Side-chain swaps in an antibody against an ABM domain-containing protein

The target is an ABM domain-containing protein. Its site is mostly helical, with a few loop residues, and mixes many acidic side chains with arginines and nonpolar patches.

Target sequence: MAIMRLWHGRVPREKRDAYERFLIERAVPDYSSVEGLLKLYFTRRDEEKETHFLLVTIWDSWESIKKFAGENPELAKYYPEDDEFLLEKEKYVQHYEIFYEK

Starting antibody Fv: VH: QVQLQESGPGLVKPSETLSLTCTVSGFSVSNNALHWVRQAPGKGLEWLGVILVGGLTLYNTPFTSRLTISVDTSKNQFSLKLSSVTAADTAVYYCARRGPQYDMHWGQGTLVTVSS VL: EIVLTQSPDFQSVTPKEKVTITCRASQSVSTNLHWYQQKPDQSPKLLIKHVKTLVSGIPSRFSGSGSGTDFTLTINSLEAEDAATYYCQQGLPTPYTFGQGTKLEIK

Co-folded model of the target and the binder:
């Protein structure tokens, strides 16, 4: 059964474009090269002073997620550069089993 | 295991288009960042560009008008086309793959000479 | 564009000695600095990624340090097989750039 993994972060509005470029150049290759990743949707939502990023990934198994995230897949993964962008670093990510898809 | 191999003509005439193919194994071209780098004889390394997952291309500034990087998923290959070449484009051309955590793999390189 | 300047351009060294190669970036690259070794007629070989992380299979005599704009590659107890040209490379942001190279020869 496929599993959806959700990572959330937020940046100051003026850093939106730089962070989006960073995610495309750094994170997308890291996720996409892992065997077992089925789909990837990197999304954003603008607010007045900040932009929220929601990185949605769909995986074929928990084993595949662990290849990306390590033995504790519930822990969020961060790059050193995230400290220059993120307003806070959430400790955990959320996982949902996919029971219907169209 | 990850392998990359460049192929294409070793000699290209001035003003024509240099065309190279990188054939890969051990990974999918659709799931990886794919780079071209060149090295003129006796000179340093020059990054040409990348095609990212999803098809976004980023080219080094001097090449934006002449360079095309593309992917052929059915053959598990990616390619470089450099138009309007001159002698200054004579170099060894390398393809490379960026995997997770900056896991970089390079092809063996192929020399392309631009001469009439 | 971020310019990387290596020093020295060339060094002739005796086996067993310590070698230090520096790389200075024209602006901060944070920790996105990598080191390559290239032997004649070969493709570049990644030695160290993200300043100090040794790539699997690379001898422990290689090490890296630095941050921001100033970086160093160190070879402790040079071996004859280490004769090569060394490049630093910054990998984010694009365009990727390389230093001009440092050629090491054995006396």
């Amino acid at each position: 059964m496929a599993i959806m993994r959700l990572w959330h972060g937020r940046v100051p509005r003026e850093k939106r474009d730089a962070y989006e470029r960073f995610l495309i150049e750094r994170a997308v290759p890291d996720y996409s090269s892992v065997e077992g990743l089925l789909k990837l949707y990197f999304t954003r939502r603008d607010e007045e002073k900040e932009t929220h990023f929601l990185l949605v990934t769909i995986w074929d198994s928990w084993e595949s997620i662990k290849k990306f995230a390590g033995e504790n897949p519930e822990l969020a993964k961060y790059y050193p550069e995230d400290d220059e962008f993120l307003l806070e670093k959430e400790k955990y990510v959320q996982h949902y089993e996919i029971f219907y898809e169209k | 295991q990850v392998q990359l191999q460049e192929s294409g003509p070793g000699l290209v005439k001035p003003s024509e288009t240099l065309s190279l193919t990188c054939t890969v194994s051990g990974f999918s071209v659709s799931n990886n960042a794919l780079h071209w780098v060149r090295q003129a004889p006796g000179k340093g390394l020059e990054w040409l560009g990348v095609i990212l997952v999803g098809g976004l291309t980023l080219y080094n500034t001097p090449f934006t008008s002449r360079l095309t990087i593309s992917v052929d998923t059915s053959k598990n290959q990616f390619s470089l086309k450099l138009s309007s070449v001159t002698a200054a484009d004579t170099a060894v051309y390398y393809c490379a793959r960026r995997g997770p955590q900056y896991d970089m793999h390079w092809g063996q390189g192929t020399l392309v000479t631009v001469s009439s | 564009e971020i310019v990387l300047t290596q020093s020295p351009d060339f060094q002739s060294v005796t086996p067993k000695e310590k070698v230090t190669i520096t790389c200075r970036a024209s602006q901060s690259v944070s920790t996105n600095l990598h080191w390559y070794q290239q032997k004649p007629d070969q493709s570049p070989k990644l030695l160290i990624k993200h300043v100090k992380t040794l790539v699997s299979g690379i001898p422990s005599r290689f090490s890296g340090s630095g941050s921001g704009t100033d970086f160093t590659l160190t070879i402790n107890s040079l071996e004859a097989e280490d004769a090569a040209t060394y490049y630093c490379q910054q990998g984010l942001p694009t365009p990727y750039t390389f230093g001009q190279g440092t050629k090491l020869e054995i006396k």

Numbering is sequential along each chain. All structures and outcomes here are computed, and none has been checked by experiment. Each mutant is compared with the parent sequence, the best design up to that point.

1. Light-chain Ser30, in CDR-L1, grazes target Glu81 and Glu84. Does S30A send binding up, down, or leave it flat? Prediction: Down. The mutant has no reliable pose, so its contacts are unknown. The serine hydroxyl may be useful beside these acids.

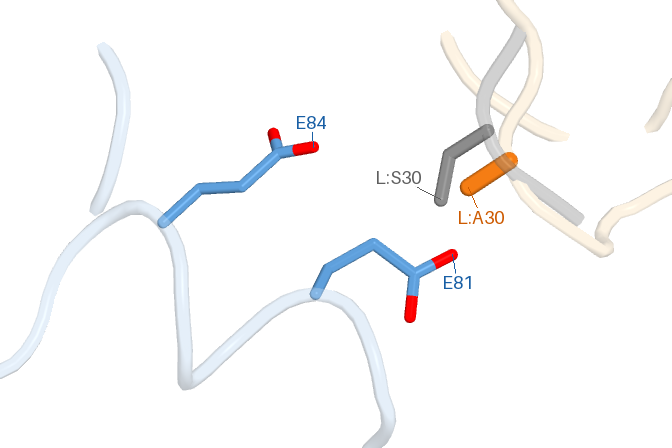
Light-chain S30A with target Glu81 and Glu84, the old side chain in gray, the new in orange and target residues in blue. These views use one predicted model apiece and draw its polar contacts as dashes; only those that persist from model to model count as bonds in the text.

2. Light-chain Thr31 lightly brushes target Pro80 and Glu81. Is T31M a stronger binder, a weaker binder, or no different? Prediction: Weaker binder. No dependable complex emerges; perhaps the long, nonpolar methionine fits this polar edge poorly.

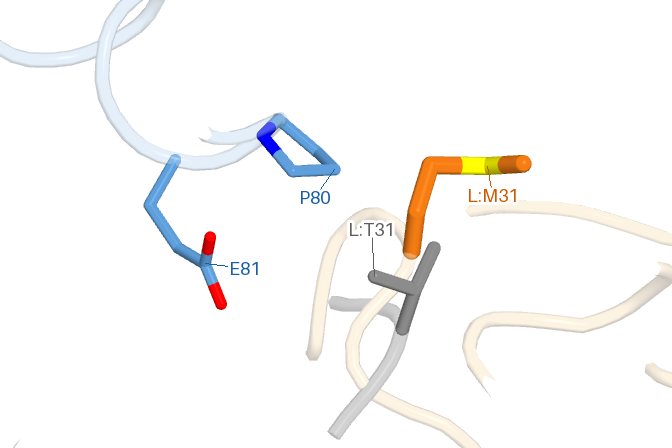
Light-chain T31M with target Pro80 and Glu81.

3. Light-chain Ser30 sits just within reach of target Glu81 and Glu84. How would S30D change engagement with the target? Prediction: It weakens engagement. The pose is uncertain, but repulsion between aspartate and the glutamates is a plausible cause.

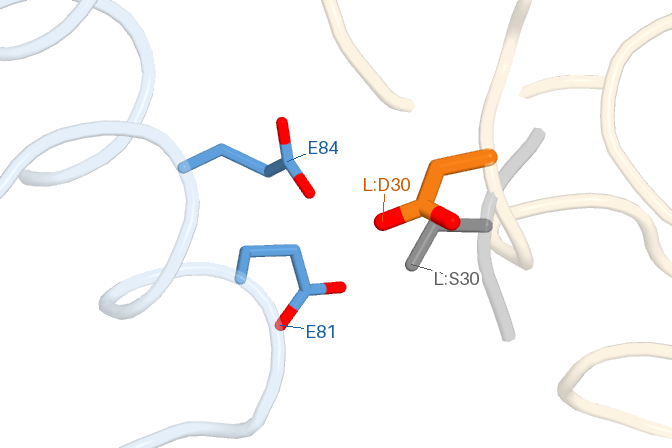
Light-chain S30D with target Glu81 and Glu84.

4. Light-chain Asn32 hydrogen-bonds to target Arg26 and Glu81. Up, down, or flat: how does N32L affect binding? Prediction: Down. The antibody cannot be placed with confidence, probably because a leucine side chain can make neither bond.

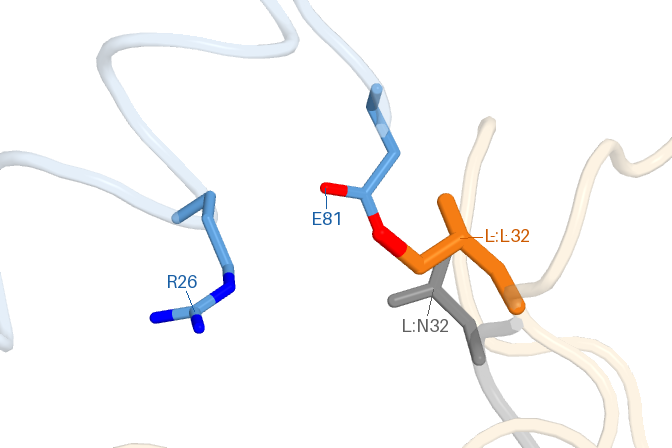
Light-chain N32L with target Arg26 and Glu81.

5. Heavy-chain Asn31, in CDR-H1, skims target Pro29, Ser32 and Ser33. Where does N31Q belong: stronger binder, weaker binder, or no change? Prediction: Weaker binder. Without a trustworthy pose, contacts cannot explain the cost of so conservative a swap.

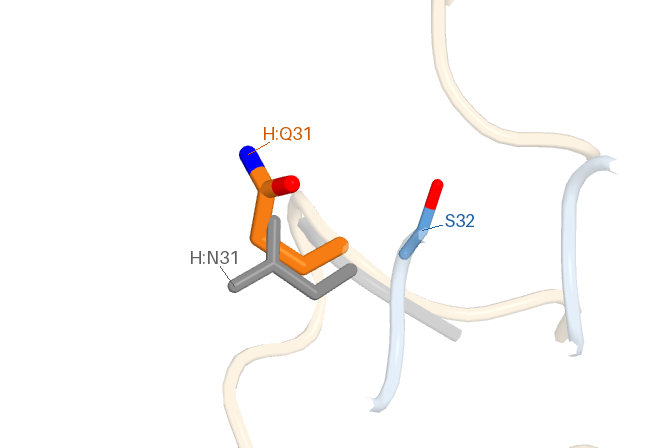
Heavy-chain N31Q, laid onto the parent sequence's pose, with target Ser32.

6. Heavy-chain Asn31 has only marginal contact with target Pro29, Ser32 and Ser33. What would N31R do to engagement? Prediction: It strengthens engagement, and the swap is kept. Arginine hydrogen-bonds to the backbone of target Ser32, Val34, Glu35 and Leu37, forms a salt bridge with Glu35, and pairs backbone to backbone with Ser33. Elsewhere, heavy-chain Arg98 gains a salt bridge to target Asp30, while heavy-chain Val53 leaves target Val28. Arginine's reach and multiple donors likely suit the carbonyls exposed where the helix ends.

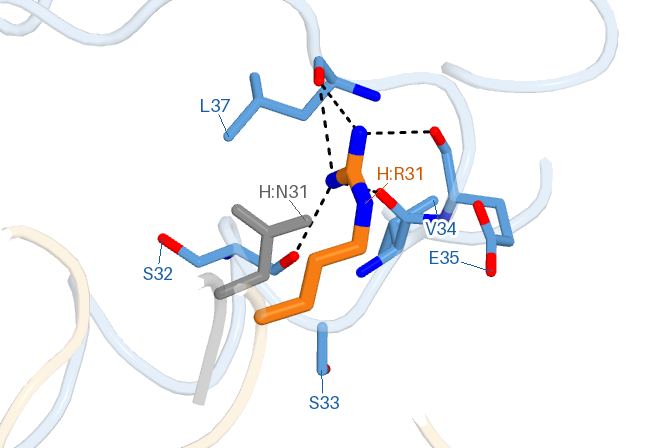
Heavy-chain N31R with target Ser32, Ser33, Val34, Glu35 and Leu37.

7. Light-chain Leu92, in CDR-L3, rests against target Phe22, Glu25 and Arg26. With L92F, is binding up, down, or flat? Prediction: Up, so this mutant becomes the parent sequence. Phenylalanine lies against target Arg21, Phe22 and Glu25, and light-chain Tyr96 gains a hydrogen bond to that glutamate. The ring may cover the helix better, outweighing the loss of heavy-chain Arg31's salt bridge and light-chain Asn32's bond to target Arg26.

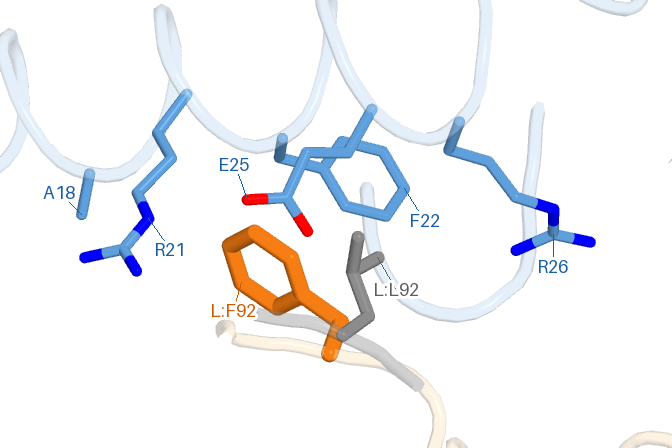
Light-chain L92F with target Ala18, Arg21, Phe22, Glu25 and Arg26.

8. Heavy-chain Arg31 bonds to the target backbone from Ser32 to Glu35 and at Leu37. Does R31I make a stronger binder, a weaker binder, or no change? Prediction: Weaker binder. Isoleucine merely leans on target Ser32. Light-chain Asn32 regains its bond to target Arg26, but light-chain Tyr96 loses its own to target Glu25. The missing backbone bonds are the likeliest cause.

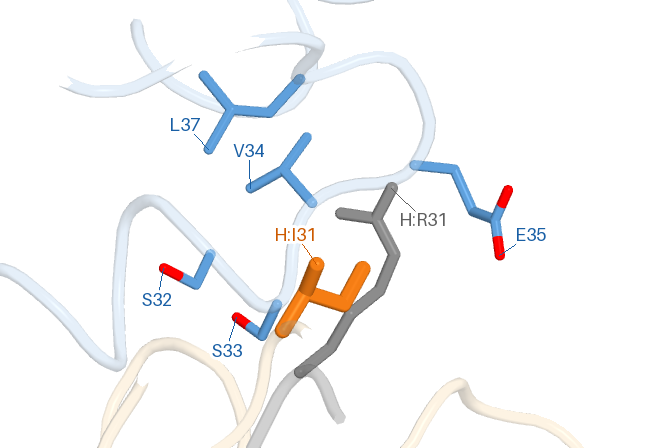
Heavy-chain R31I with target Ser32, Ser33, Val34, Glu35 and Leu37.

9. Heavy-chain Pro100, in CDR-H3, sits against target Ser33. How would P100F alter engagement? Prediction: It strengthens engagement greatly, and the swap carries forward. Phenylalanine contacts target Asp30, Val34 and Phe68, while its backbone hydrogen-bonds to Ser33. Light-chain Asn32 bonds to target Arg26 again, though heavy-chain Arg31 lets go of target Glu35. The ring probably fills a nonpolar patch that proline cannot reach.

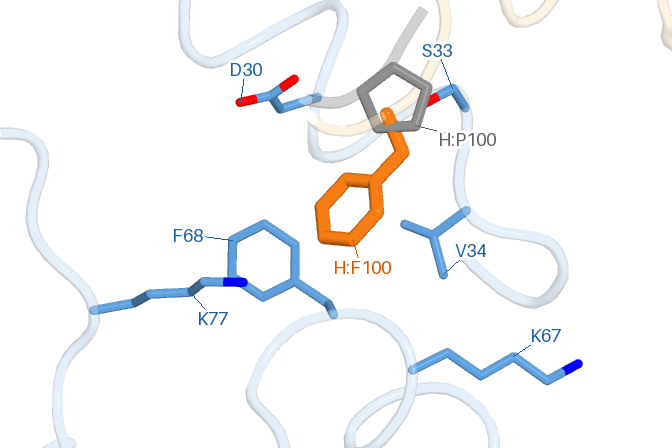
Heavy-chain P100F with target Asp30, Ser33, Val34, Lys67, Phe68 and Lys77.

10. Light-chain His50, in CDR-L2, lies against target Arg26 and hydrogen-bonds to it. Up, down, or flat for binding with H50W? Prediction: Flat, so histidine stays. Tryptophan keeps the packing without the bond, and heavy-chain Phe100 picks up target Lys67. Added surface contact may offset the lost bond.

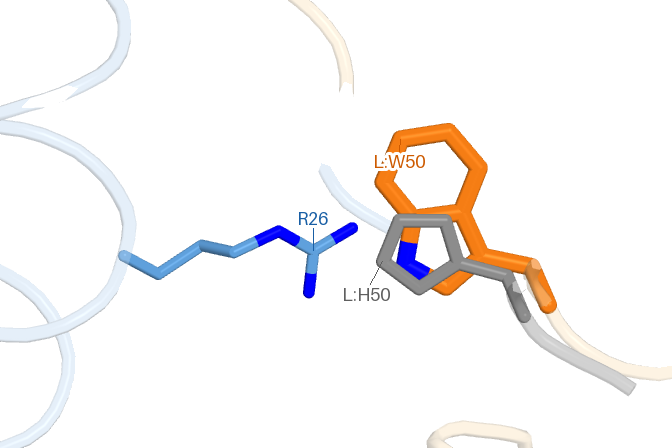
Light-chain H50W with target Arg26.

11. Heavy-chain Gly99, in CDR-H3, scarcely meets target Asp30 and Ser33. Is G99N a stronger binder, a weaker one, or unchanged? Prediction: Weaker binder. Asparagine finds no lasting target contact. Heavy-chain Arg31 shifts toward target Ser33 and Glu35, losing its bonds to Ser32 and Val34, which suggests that a side chain here disturbs the neighbouring loop.

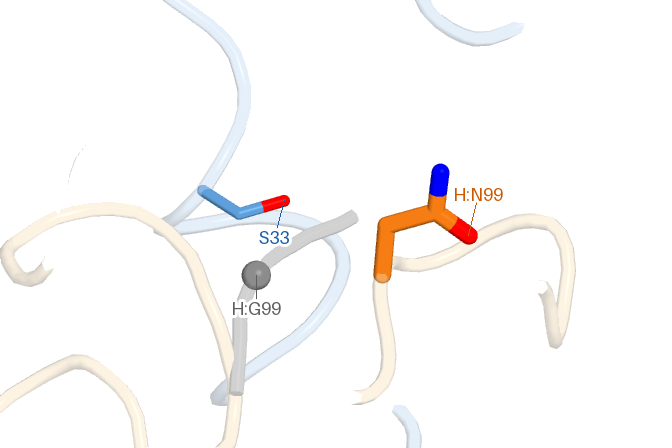
Heavy-chain G99N with target Ser33.

12. Light-chain Ser30 now hydrogen-bonds to target Glu84. How would S30F affect engagement? Prediction: It leaves engagement about the same, and serine is retained. Phenylalanine rests on target Glu81 and Glu84, apparently trading the bond for comparable packing, which alanine or aspartate may be too small to supply.

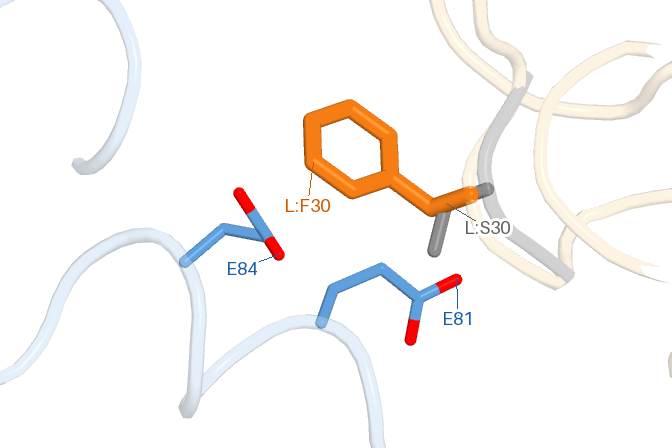
Light-chain S30F with target Glu81 and Glu84.

13. Heavy-chain Val53, in CDR-H2, touches target Ser32. Does binding go up, go down, or stay flat with V53P? Prediction: Up, and the swap joins the parent sequence. Proline nestles against target Val28, Pro29 and Ser32. Heavy-chain Arg31 adds packing with target Ser32, light-chain Tyr96 does so with target Glu25, and light-chain Thr31 hydrogen-bonds to target Glu81. The rigid ring may seat the antibody more snugly on the helix.

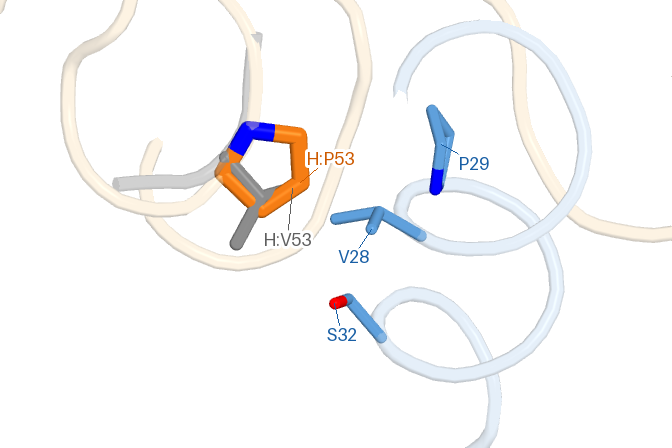
Heavy-chain V53P with target Val28, Pro29 and Ser32.

14. Heavy-chain Leu58, in CDR-H2, leans on target Glu25. Which bin fits L58I: stronger binder, weaker binder, or no change? Prediction: No change, so leucine remains. Isoleucine keeps that contact, although light-chain Tyr96 stops packing against the same glutamate. The two isomers presumably offer similar surfaces.

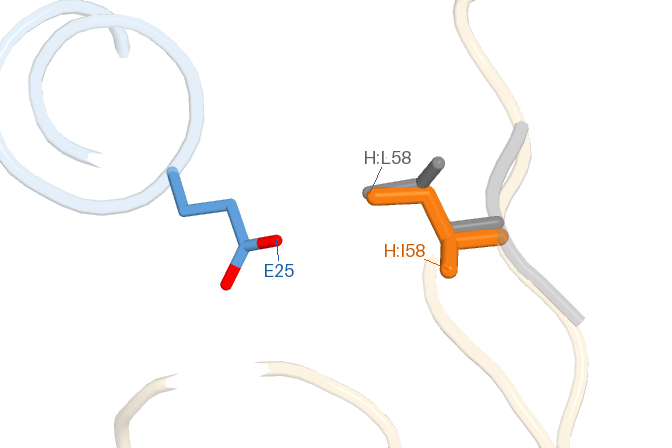
Heavy-chain L58I with target Glu25.

15. Heavy-chain Tyr102, in CDR-H3, makes glancing contact with target Asp30. How would Y102R change engagement? Prediction: It leaves engagement essentially unchanged, and the swap is not kept. Arginine is just as peripheral, probably too distant for a useful salt bridge.

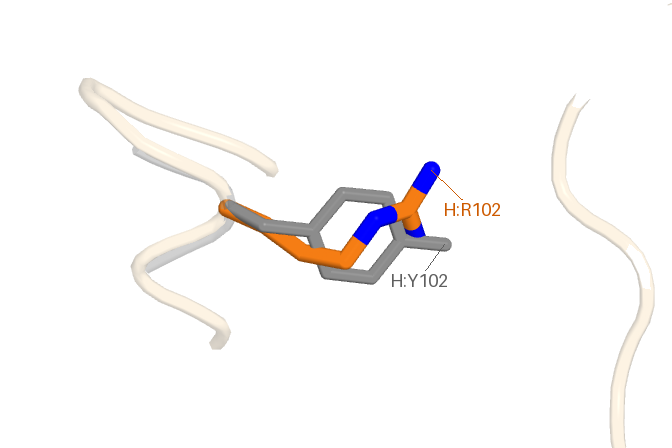
Heavy-chain Y102R, with no target residue close enough to draw.

The best design combines heavy-chain N31R+V53P+P100F with light-chain L92F. Its interface is modelled with confidence and is predicted to be far better than that of the starting antibody.

Final sequence: VH: QVQLQESGPGLVKPSETLSLTCTVSGFSVSRNALHWVRQAPGKGLEWLGVILPGGLTLYNTPFTSRLTISVDTSKNQFSLKLSSVTAADTAVYYCARRGFQYDMHWGQGTLVTVSS VL: EIVLTQSPDFQSVTPKEKVTITCRASQSVSTNLHWYQQKPDQSPKLLIKHVKTLVSGIPSRFSGSGSGTDFTLTINSLEAEDAATYYCQQGFPTPYTFGQGTKLEIK

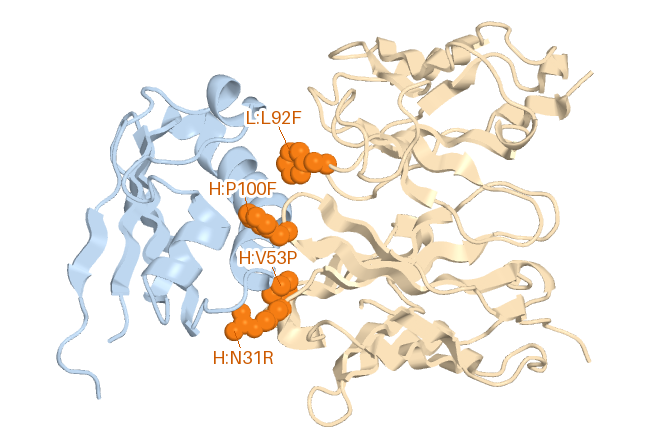
The final complex, with the target pale blue, the antibody pale orange and side chains that differ from the start as orange spheres.

On the heavy chain, the predictions favor an aromatic ring at position 100 against target Val34 and Phe68, arginine at 31 to bond with the target backbone, and proline at 53 against target Val28 and Pro29. Heavy-chain Ala33, Leu52 and Leu58 add packing, while Arg98 and Gln101 add hydrogen bonds.

On the light chain, they favor an aromatic ring at 92 beside target Phe22, and small, neutral polar residues at 30 to 32 facing target Arg26, Glu81 and Glu84. Light-chain Thr94 and Tyr96 supply hydrogen bonds to target Glu25.

The swaps to avoid are glutamine or isoleucine at heavy-chain 31, asparagine at heavy-chain 99, alanine or aspartate at light-chain 30, methionine at light-chain 31 and leucine at light-chain 32. Phenylalanine at light-chain 30, tryptophan at light-chain 50, isoleucine at heavy-chain 58 and arginine at heavy-chain 102 appear tolerated, with no predicted gain.